The starting design is a small helical protein that lays three of its helices against the target, a fungal trafficking protein particle complex subunit.

Target sequence: MSFYLAIIGTKDNAVYDLEFGTYRQGGDGKPKFSADMKQLCPFIVHSSLDIVEEMQWNTNVMHLKVIDKFYNYLISSYMTAGNIKFLLLHETRADDVIRQFFVDLYDLYVKTLMSPFYSVDQPITSAVFDQRVKMLAKKYL

Starting binder: MRRPSLSEEEQRELFRLFDSLSAEEREIFRKLMRGGKISEEEEEILRSAGMSKFTEFFKELAQ

Predicted starting complex, target first:
């Protein structure tokens, strides 16, 4: 199974993204997207953002669950306080696992915001953050 | 059997053009992206919005 994660800023800008594969069922953590999918992942996520925006007006829940699909892929979303969005392109039906991943990702994101050297909507370039996101992916996905 | 991939410039153009679409036009384009069929009228709407190249790309992708 292959995954594409994007963290989207308040101006619909990507501040972080990651392609990865599952470590479960003998997986090696490497994504197996086709060449077409690899180039389209950022656009697929971008094209779903107005769906997220419409849903946030109608609910107070943070985990919006599956909001869109693209062939056999699903797009799941998590809406944070302050209008930062997490989007995950994936092939799993395990909403509970994705929720747990998003909750722990939000905790990591909040810690990044606590840094005096980081401002909202800036790219997240910390190698420690990147490593911790990969650890969460391995833990849950 | 190989389809040409989108260049970096074409990918940036796709983002830009999609952002310029109305909500109705975006929904038509998402229907196409999901592998669904769109009507001749819907194709004309996308063509008039400047999306012809990308409409054809996603139609070929669905094959």
């Amino acid at each position: 199974m292959s995954f594409y994660l994007a963290i989207i800023g308040t101006k619909d800008n990507a501040v972080y993204d990651l392609e990865f594969g599952t470590y479960r069922q003998g997986g090696d953590g490497k994504p197996k997207f086709s060449a077409d999918m690899k180039q389209l992942c950022p656009f697929i996520v971008h094209s779903s953002l107005d769906i997220v925006e419409e849903m946030q007006w109608n609910t107070n829940v943070m985990h919006l669950k599956v909001i869109d699909k693209f062939y056999n892929y699903l797009i799941s979303s998590y809406m944070t306080a302050g209008n930062i969005k997490f989007l995950l392109l994936h092939e799993t039906r395990a909403d509970d696992v994705i929720r747990q991943f998003f909750v722990d990702l939000y905790d990591l994101y909040v810690k990044t915001l606590m840094s005096p050297f980081y401002s909202v909507d800036q790219p997240i370039t910390s190698a420690v953050f990147d490593q911790r996101v990969k650890m969460l992916a391995k833990k849950y996905l | 059997m190989r389809r040409p991939s989108l260049s970096e410039e074409e990918q940036r153009e796709l983002f830009r053009l999609f952002d310029s679409l109305s909500a109705e036009e975006r929904e038509i384009f998402r229907k196409l992206m999901r592998g669904g069929k769109i009507s001749e009228e819907e194709e004309e709407i996308l063509r008039s919005a400047g999306m012809s190249k990308f409409t054809e790309f996603f139609k070929e992708l669905a094959q």

The site is mainly a target helix running from Asp36 to Ile51, together with the neighbouring stretch from Asp68 to Tyr71. The binder's Leu14, Phe15, Phe18, Phe29, Met33 and Phe58 surround target Phe43, while its Arg26, Arg30 and Arg34 pair with target aspartates. Nothing here is measured in a lab: every structure and outcome comes from a prediction model. Each trial edits the binder and is compared with the incumbent, the best design so far.

Trial 1 is Phe18→Met + Phe57→Tyr. Phe18 lies against target Phe43 and Ser47, and Phe57 against target Leu40. Computed against the starting design, the pair is strongly negative for binding. The model cannot place the variant reliably. Losing a rigid ring beside Phe43 could be responsible, as could adding a hydroxyl near a leucine.

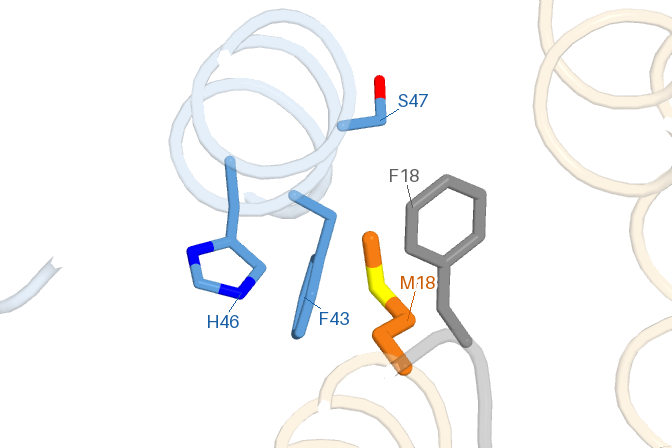
Phe18→Met by target Phe43, His46 and Ser47, with the old side chain gray, the new one orange and target residues blue. In every panel, a dashed line is a polar contact in that particular model; the discussion ignores those that don't recur across predictions.

Trial 2 is Arg3→His + Gln11→Met. Arg3, in the opening loop, grazes target Asp36; Gln11 hydrogen-bonds to target Gln39. Bearing these substitutions, the binder is predicted to bind more strongly, and it becomes the incumbent. His3 still only grazes Asp36, while Met11 gives up the hydrogen bond but touches both Gln39 and target Leu40. Added nonpolar contact is a plausible reason, though neither edit is tested alone.

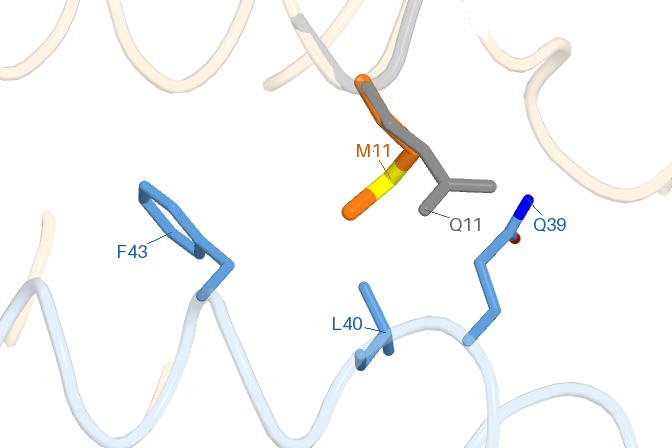
Gln11→Met with target Gln39, Leu40 and Phe43.

Trial 3 is Ser5→Pro + Phe15→Tyr. Ser5 brushes target Asp36 and Gln39; Phe15, in the first helix, covers target Pro42, Phe43 and His46. Predicted affinity relative to the incumbent stays level, so neither edit is kept. Pro5 brushes only Gln39. Tyr15 retains Phe43 and His46 and hydrogen-bonds to the Phe43 backbone, but loses Pro42, and binder Asp19 no longer rests against His46. Gains and losses may cancel.

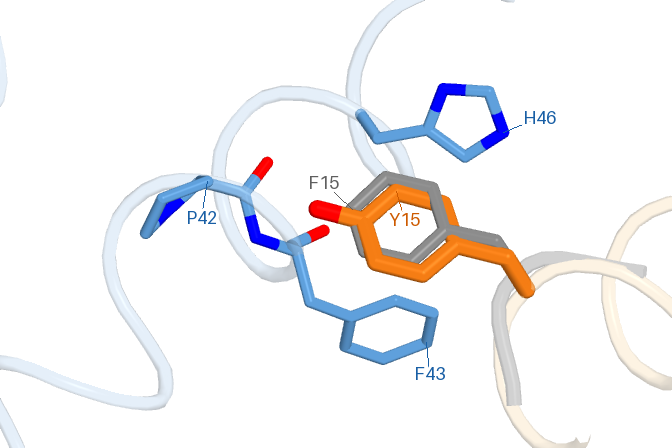
Phe15→Tyr with target Pro42, Phe43 and His46.

Trial 4 is Phe15→Tyr + Arg26→Phe. Phe15 covers the patch just described, and Arg26, in the second helix, forms a salt bridge with target Asp50. The modelled binding affinity declines. Tyr15 sits as before, but Phe26 merely skims target Ser47, and binder Arg30 swaps Asp50 for target Asp68. Since Tyr15 appeared tolerable in trial 3, the lost pairing with Asp50 is the likelier cause.

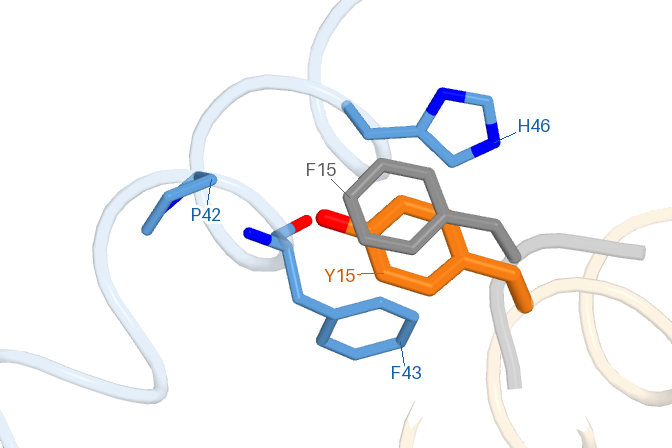
Phe15→Tyr beside target Pro42, Phe43 and His46.

Trial 5 is Arg26→Lys + Ile38→Leu. Arg26 pairs with target Asp50, while Ile38 lies in a loop without lasting target contact. The predicted complex is likely no different in tightness, and the incumbent stays. Lys26 preserves the salt bridge and Leu38 remains off the interface, suggesting that either long, positive side chain serves at position 26.

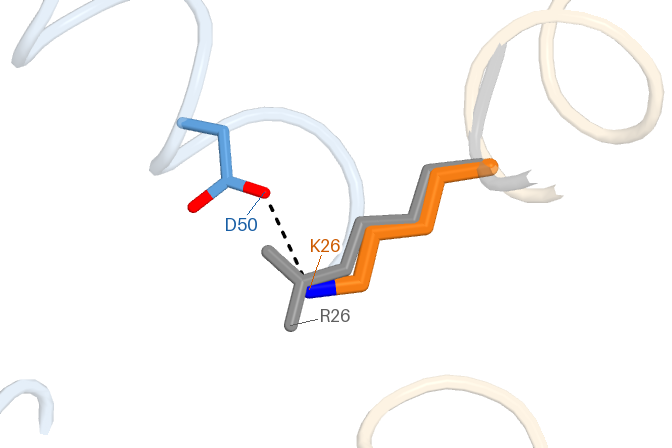
Arg26→Lys with target Asp50.

Trial 6 is Arg26→Ile + Phe58→Leu + Leu61→Ile. Arg26 bridges to target Asp50. In the last helix, Phe58 spans target Leu40, Phe43 and Phe70, and Leu61 touches target Asp36 and Tyr71. Computed against the incumbent, the set is negative for binding. Ile26 leaves the interface, Ile61 keeps only Asp36, and Leu58 keeps Phe70 but loses Leu40 and Phe43. New hydrogen bonds to Tyr71 and Asp36 apparently cannot offset the missing charge and nonpolar contact.

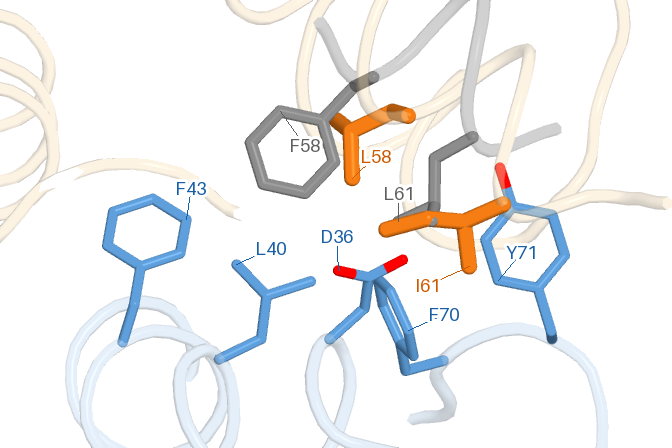
Phe58→Leu + Leu61→Ile with target Asp36, Leu40, Phe43, Phe70 and Tyr71.

Trial 7 is Phe54→Tyr + Ala62→Gly. Phe54 has no persistent target contact; Ala62, in the incumbent, leans on target Tyr71 and makes a backbone hydrogen bond to it. With these substitutions the binder is expected to bind with unchanged strength, and they are not carried forward. Tyr54 stays clear of the target and Gly62 keeps the hydrogen bond, so the alanine methyl probably contributes little.

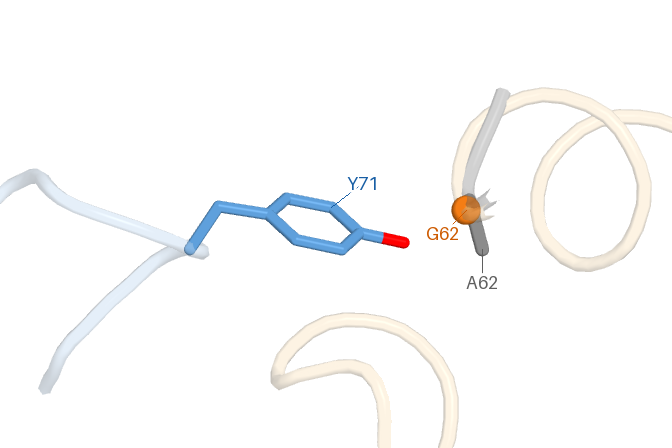
Ala62→Gly with target Tyr71.

Trial 8 is Phe29→Tyr + Ala62→Gly. Phe29 meets target Phe43, and Ala62 meets target Tyr71. Predicted affinity relative to the incumbent falls. Tyr29 still meets Phe43, but Gly62 now only skims Tyr71, and binder Met33 loses target Ser47 amid other small shifts. Given trial 7, suspicion falls on Tyr29, whose hydroxyl may fit poorly in the nonpolar cluster.

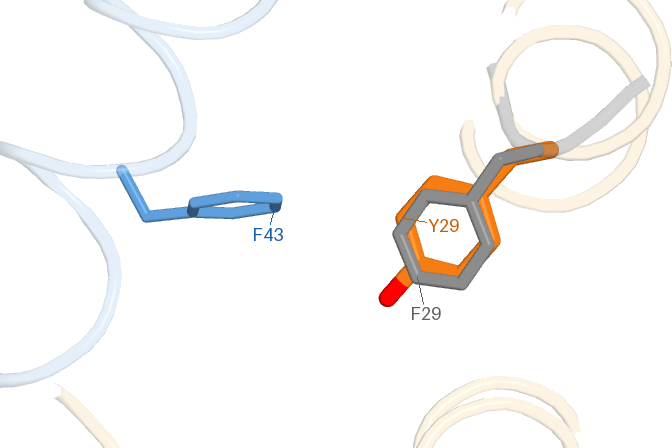
Phe29→Tyr with target Phe43.

Trial 9 is Phe18→Leu + Arg26→Asn + Arg34→Met. Phe18 contacts target Phe43 and Ser47, while the arginines pair with target Asp50 and Asp68, respectively. The computed binding affinity declines sharply, and no dependable bound arrangement emerges. Removing a central ring and both positive charges probably strips away too much, but the blame cannot be divided.

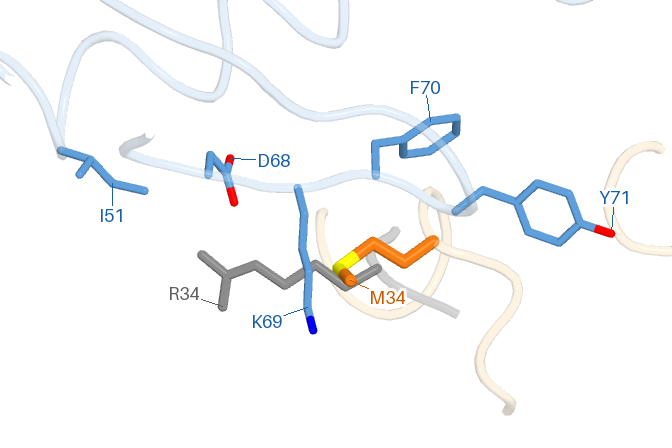
Arg34→Met with target Ile51, Asp68, Lys69, Phe70 and Tyr71.

Trial 10 is Phe15→Ser + Phe58→Leu. Both original rings touch target Phe43, with Phe15 also reaching Pro42 and His46, and Phe58 reaching Leu40 and Phe70. The modelled complex is likely looser than with the incumbent. Ser15 hardly reaches Phe43, and Leu58 again lets go of Leu40 and Phe43. The smaller side chains seem to leave this nonpolar surface poorly covered.

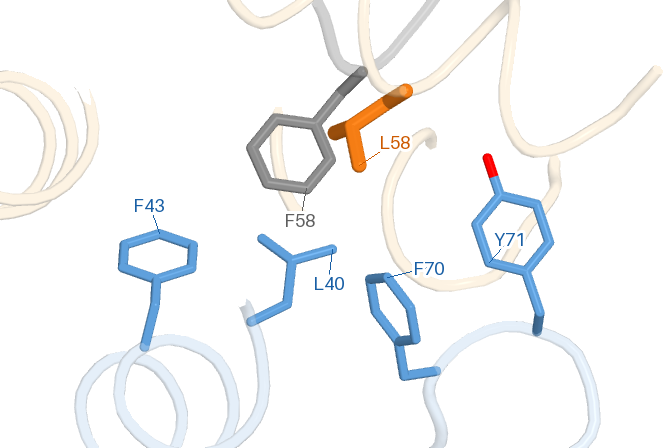
Phe58→Leu with target Leu40, Phe43, Phe70 and Tyr71.

Trial 11 is Leu6→Lys + Arg26→Gly. Leu6 makes a backbone hydrogen bond to target Gln39, and Arg26 pairs with target Asp50. Computed against the incumbent, the pair is heavily negative for binding. The binder's placement becomes uncertain. Glycine removes the charge and may weaken the helix. Lysine could still make a backbone bond, so any cost at position 6 presumably comes from the side chain.

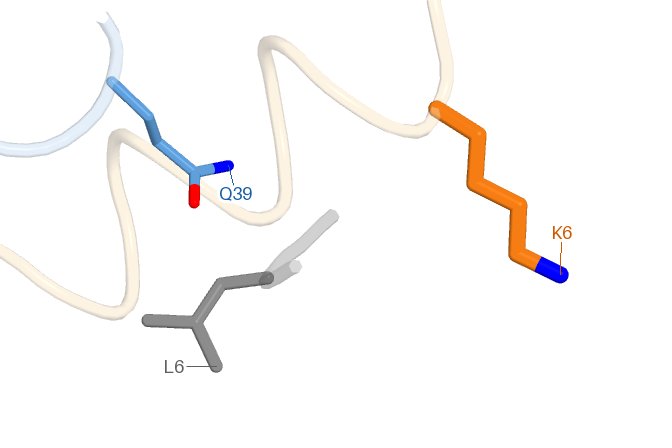
Leu6→Lys near target Gln39, with the variant laid onto the earlier design's pose.

Trial 12 is Met11→Gln + Phe15→Leu. Met11 lies along target Gln39 and Leu40, and Phe15 over target Pro42, Phe43 and His46. Bearing these substitutions, the binder is predicted to bind much less strongly. The restored Gln11 only brushes Gln39, without its original hydrogen bond, and Leu15 holds His46 alone. The first helix appears to lose much of its nonpolar grip.

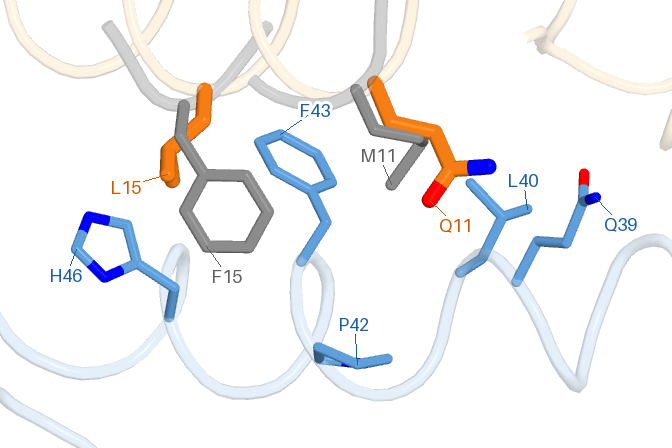
Met11→Gln + Phe15→Leu with target Gln39, Leu40, Pro42, Phe43 and His46.

Trial 13 is Ser5→Pro + Ser7→Thr + Phe54→Tyr. Both loop serines graze target Gln39, Ser5 also grazes target Asp36, and Phe54 is off the interface. Predicted affinity rises, and this variant becomes the incumbent with all three edits. Pro5 and Thr7 only graze Gln39 and Tyr54 remains clear, so their own contacts do not explain the gain. Binder His3, however, now hydrogen-bonds to Asp36, perhaps because the loop is better positioned. Pro5 and Tyr54 each appeared in a level trial, but with other partners, so Thr7 cannot take sole credit.

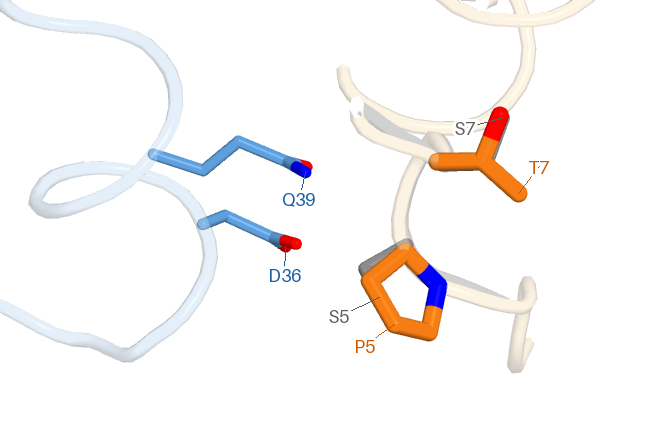
Ser5→Pro + Ser7→Thr with target Asp36 and Gln39.

Trial 14 is Phe15→Ala + Asp19→Gly + Arg30→Ser. Phe15 covers target Pro42, Phe43 and His46, and Asp19 hydrogen-bonds to His46. Arg30 pairs with target Asp50, bonds to the Ser47 backbone and rests against Ile51. The expected binding affinity declines steeply, and the model finds no convincing placement. Such short replacements probably cannot reach the old partners along the target helix.

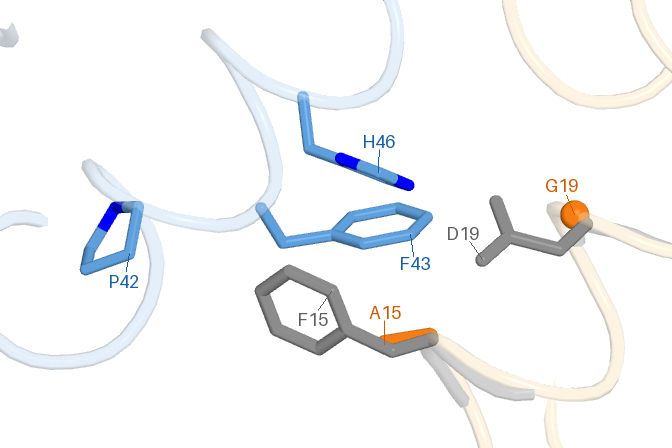
Phe15→Ala + Asp19→Gly near target Pro42, Phe43 and His46, with the variant laid onto the earlier design's pose.

Trial 15 is Leu6→Ser + Phe15→Leu + Phe57→Leu. The original residues contact target Gln39, the patch around Phe43, and Leu40, respectively. The predicted complex is likely far looser than with the incumbent. Ser6 loses the backbone bond, Leu15 misses Pro42, and Leu57 scarcely reaches Leu40. Binder Pro4 moves against Asp36 and Leu40 while His3 loses its hydrogen bond, suggesting that a rearranged loop adds to the cost of the missing rings.

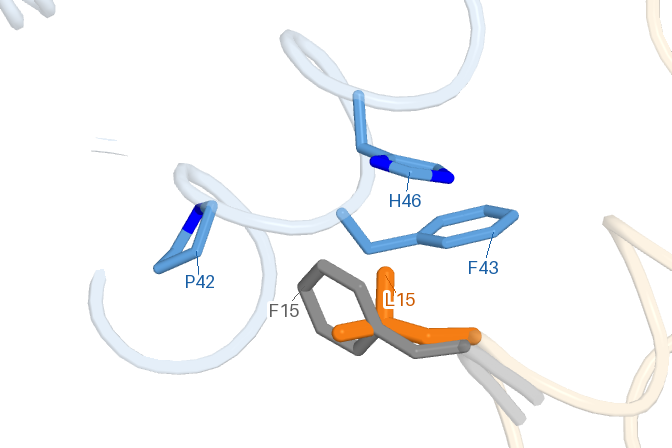
Phe15→Leu with target Pro42, Phe43 and His46.

Trial 16 is Phe18→Tyr + Arg34→Tyr + Leu61→His. Phe18 contacts target Phe43 and Ser47, Arg34 pairs with target Asp68 and bonds to the Lys69 backbone, and Leu61 touches target Asp36. Computed against the incumbent, the set is strongly negative for binding. Tyr18 adds hydrogen bonds to Asp50 and the Ser47 backbone, and His61 adds contact with Tyr71. Yet Tyr34 makes only glancing contacts, and binder His3 and Arg30 lose their hydrogen bonds to Asp36 and Ser47. The lost salt bridge may matter, and Tyr18 may compete with Arg30.

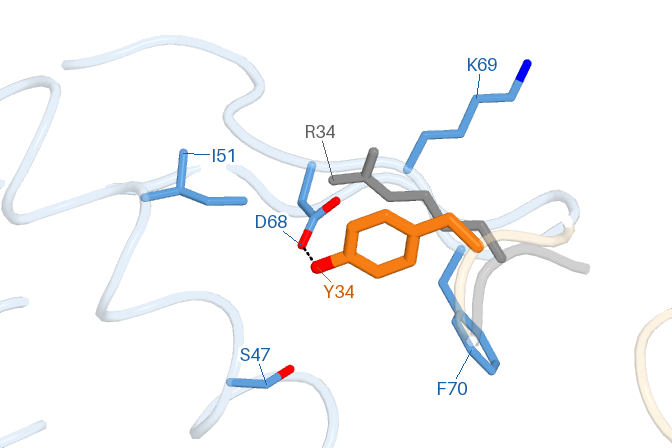
Arg34→Tyr with target Ser47, Ile51, Asp68, Lys69 and Phe70.

Trial 17 is Leu6→Gln + Arg26→Asp + Phe57→Leu. The original residues engage target Gln39, Asp50 and Leu40, respectively. With these substitutions the binder is expected to bind far less strongly, and its position cannot be modelled with confidence. Asp26 would put a negative charge near Asp50, a plausible source of repulsion, although the other edits may contribute.

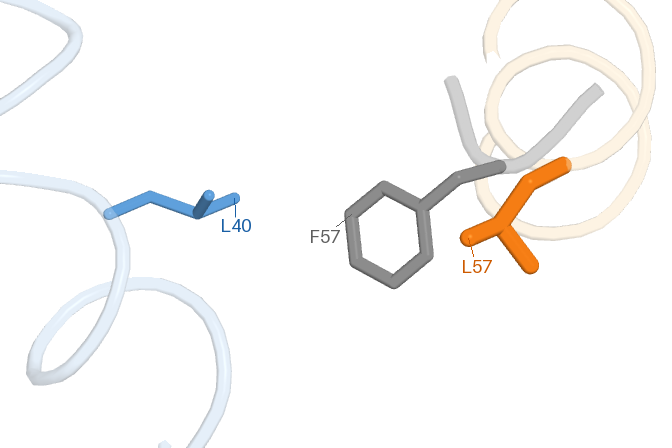
Phe57→Leu near target Leu40, with the variant laid onto the earlier design's pose.

The best design overall comes from trial 13 and carries Arg3→His + Ser5→Pro + Ser7→Thr + Gln11→Met + Phe54→Tyr. Its interface is modelled confidently, and its predicted binding is far better than the start's.

Final binder: MRHPPLTEEEMRELFRLFDSLSAEEREIFRKLMRGGKISEEEEEILRSAGMSKYTEFFKELAQ

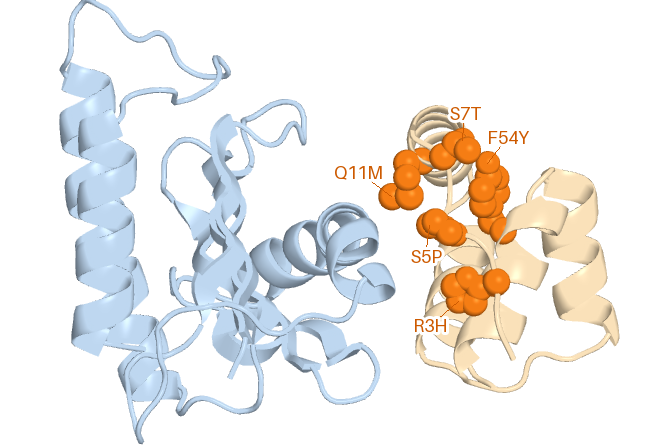
The final complex, with the target pale blue, the binder pale orange and side chains that differ from the start as orange spheres.

For this target, the predictions favor a nonpolar cluster around its Phe43 and Leu40: phenylalanines at binder positions 15, 18, 29, 57 and 58, supported by Leu14, Met33 and Met11. Tyrosine seems tolerable at 15, but the variants with tyrosine at 18, 29 or 57 all fare worse. Beside the cluster, the predictions favor positive charge facing target Asp50 and Asp68, with arginine or lysine at binder position 26 and arginines at 30 and 34. Binder Asp19 supplies a hydrogen bond to target His46, and the opening loop does best with Leu6 retained at target Gln39 and His3 reaching target Asp36.

The changes to avoid are shrinking the interface rings, removing or reversing those positive charges, and putting polar side chains at binder position 6. Because the edits come in groups, these preferences are inferences from recurring patterns, and whether any design really binds remains unknown.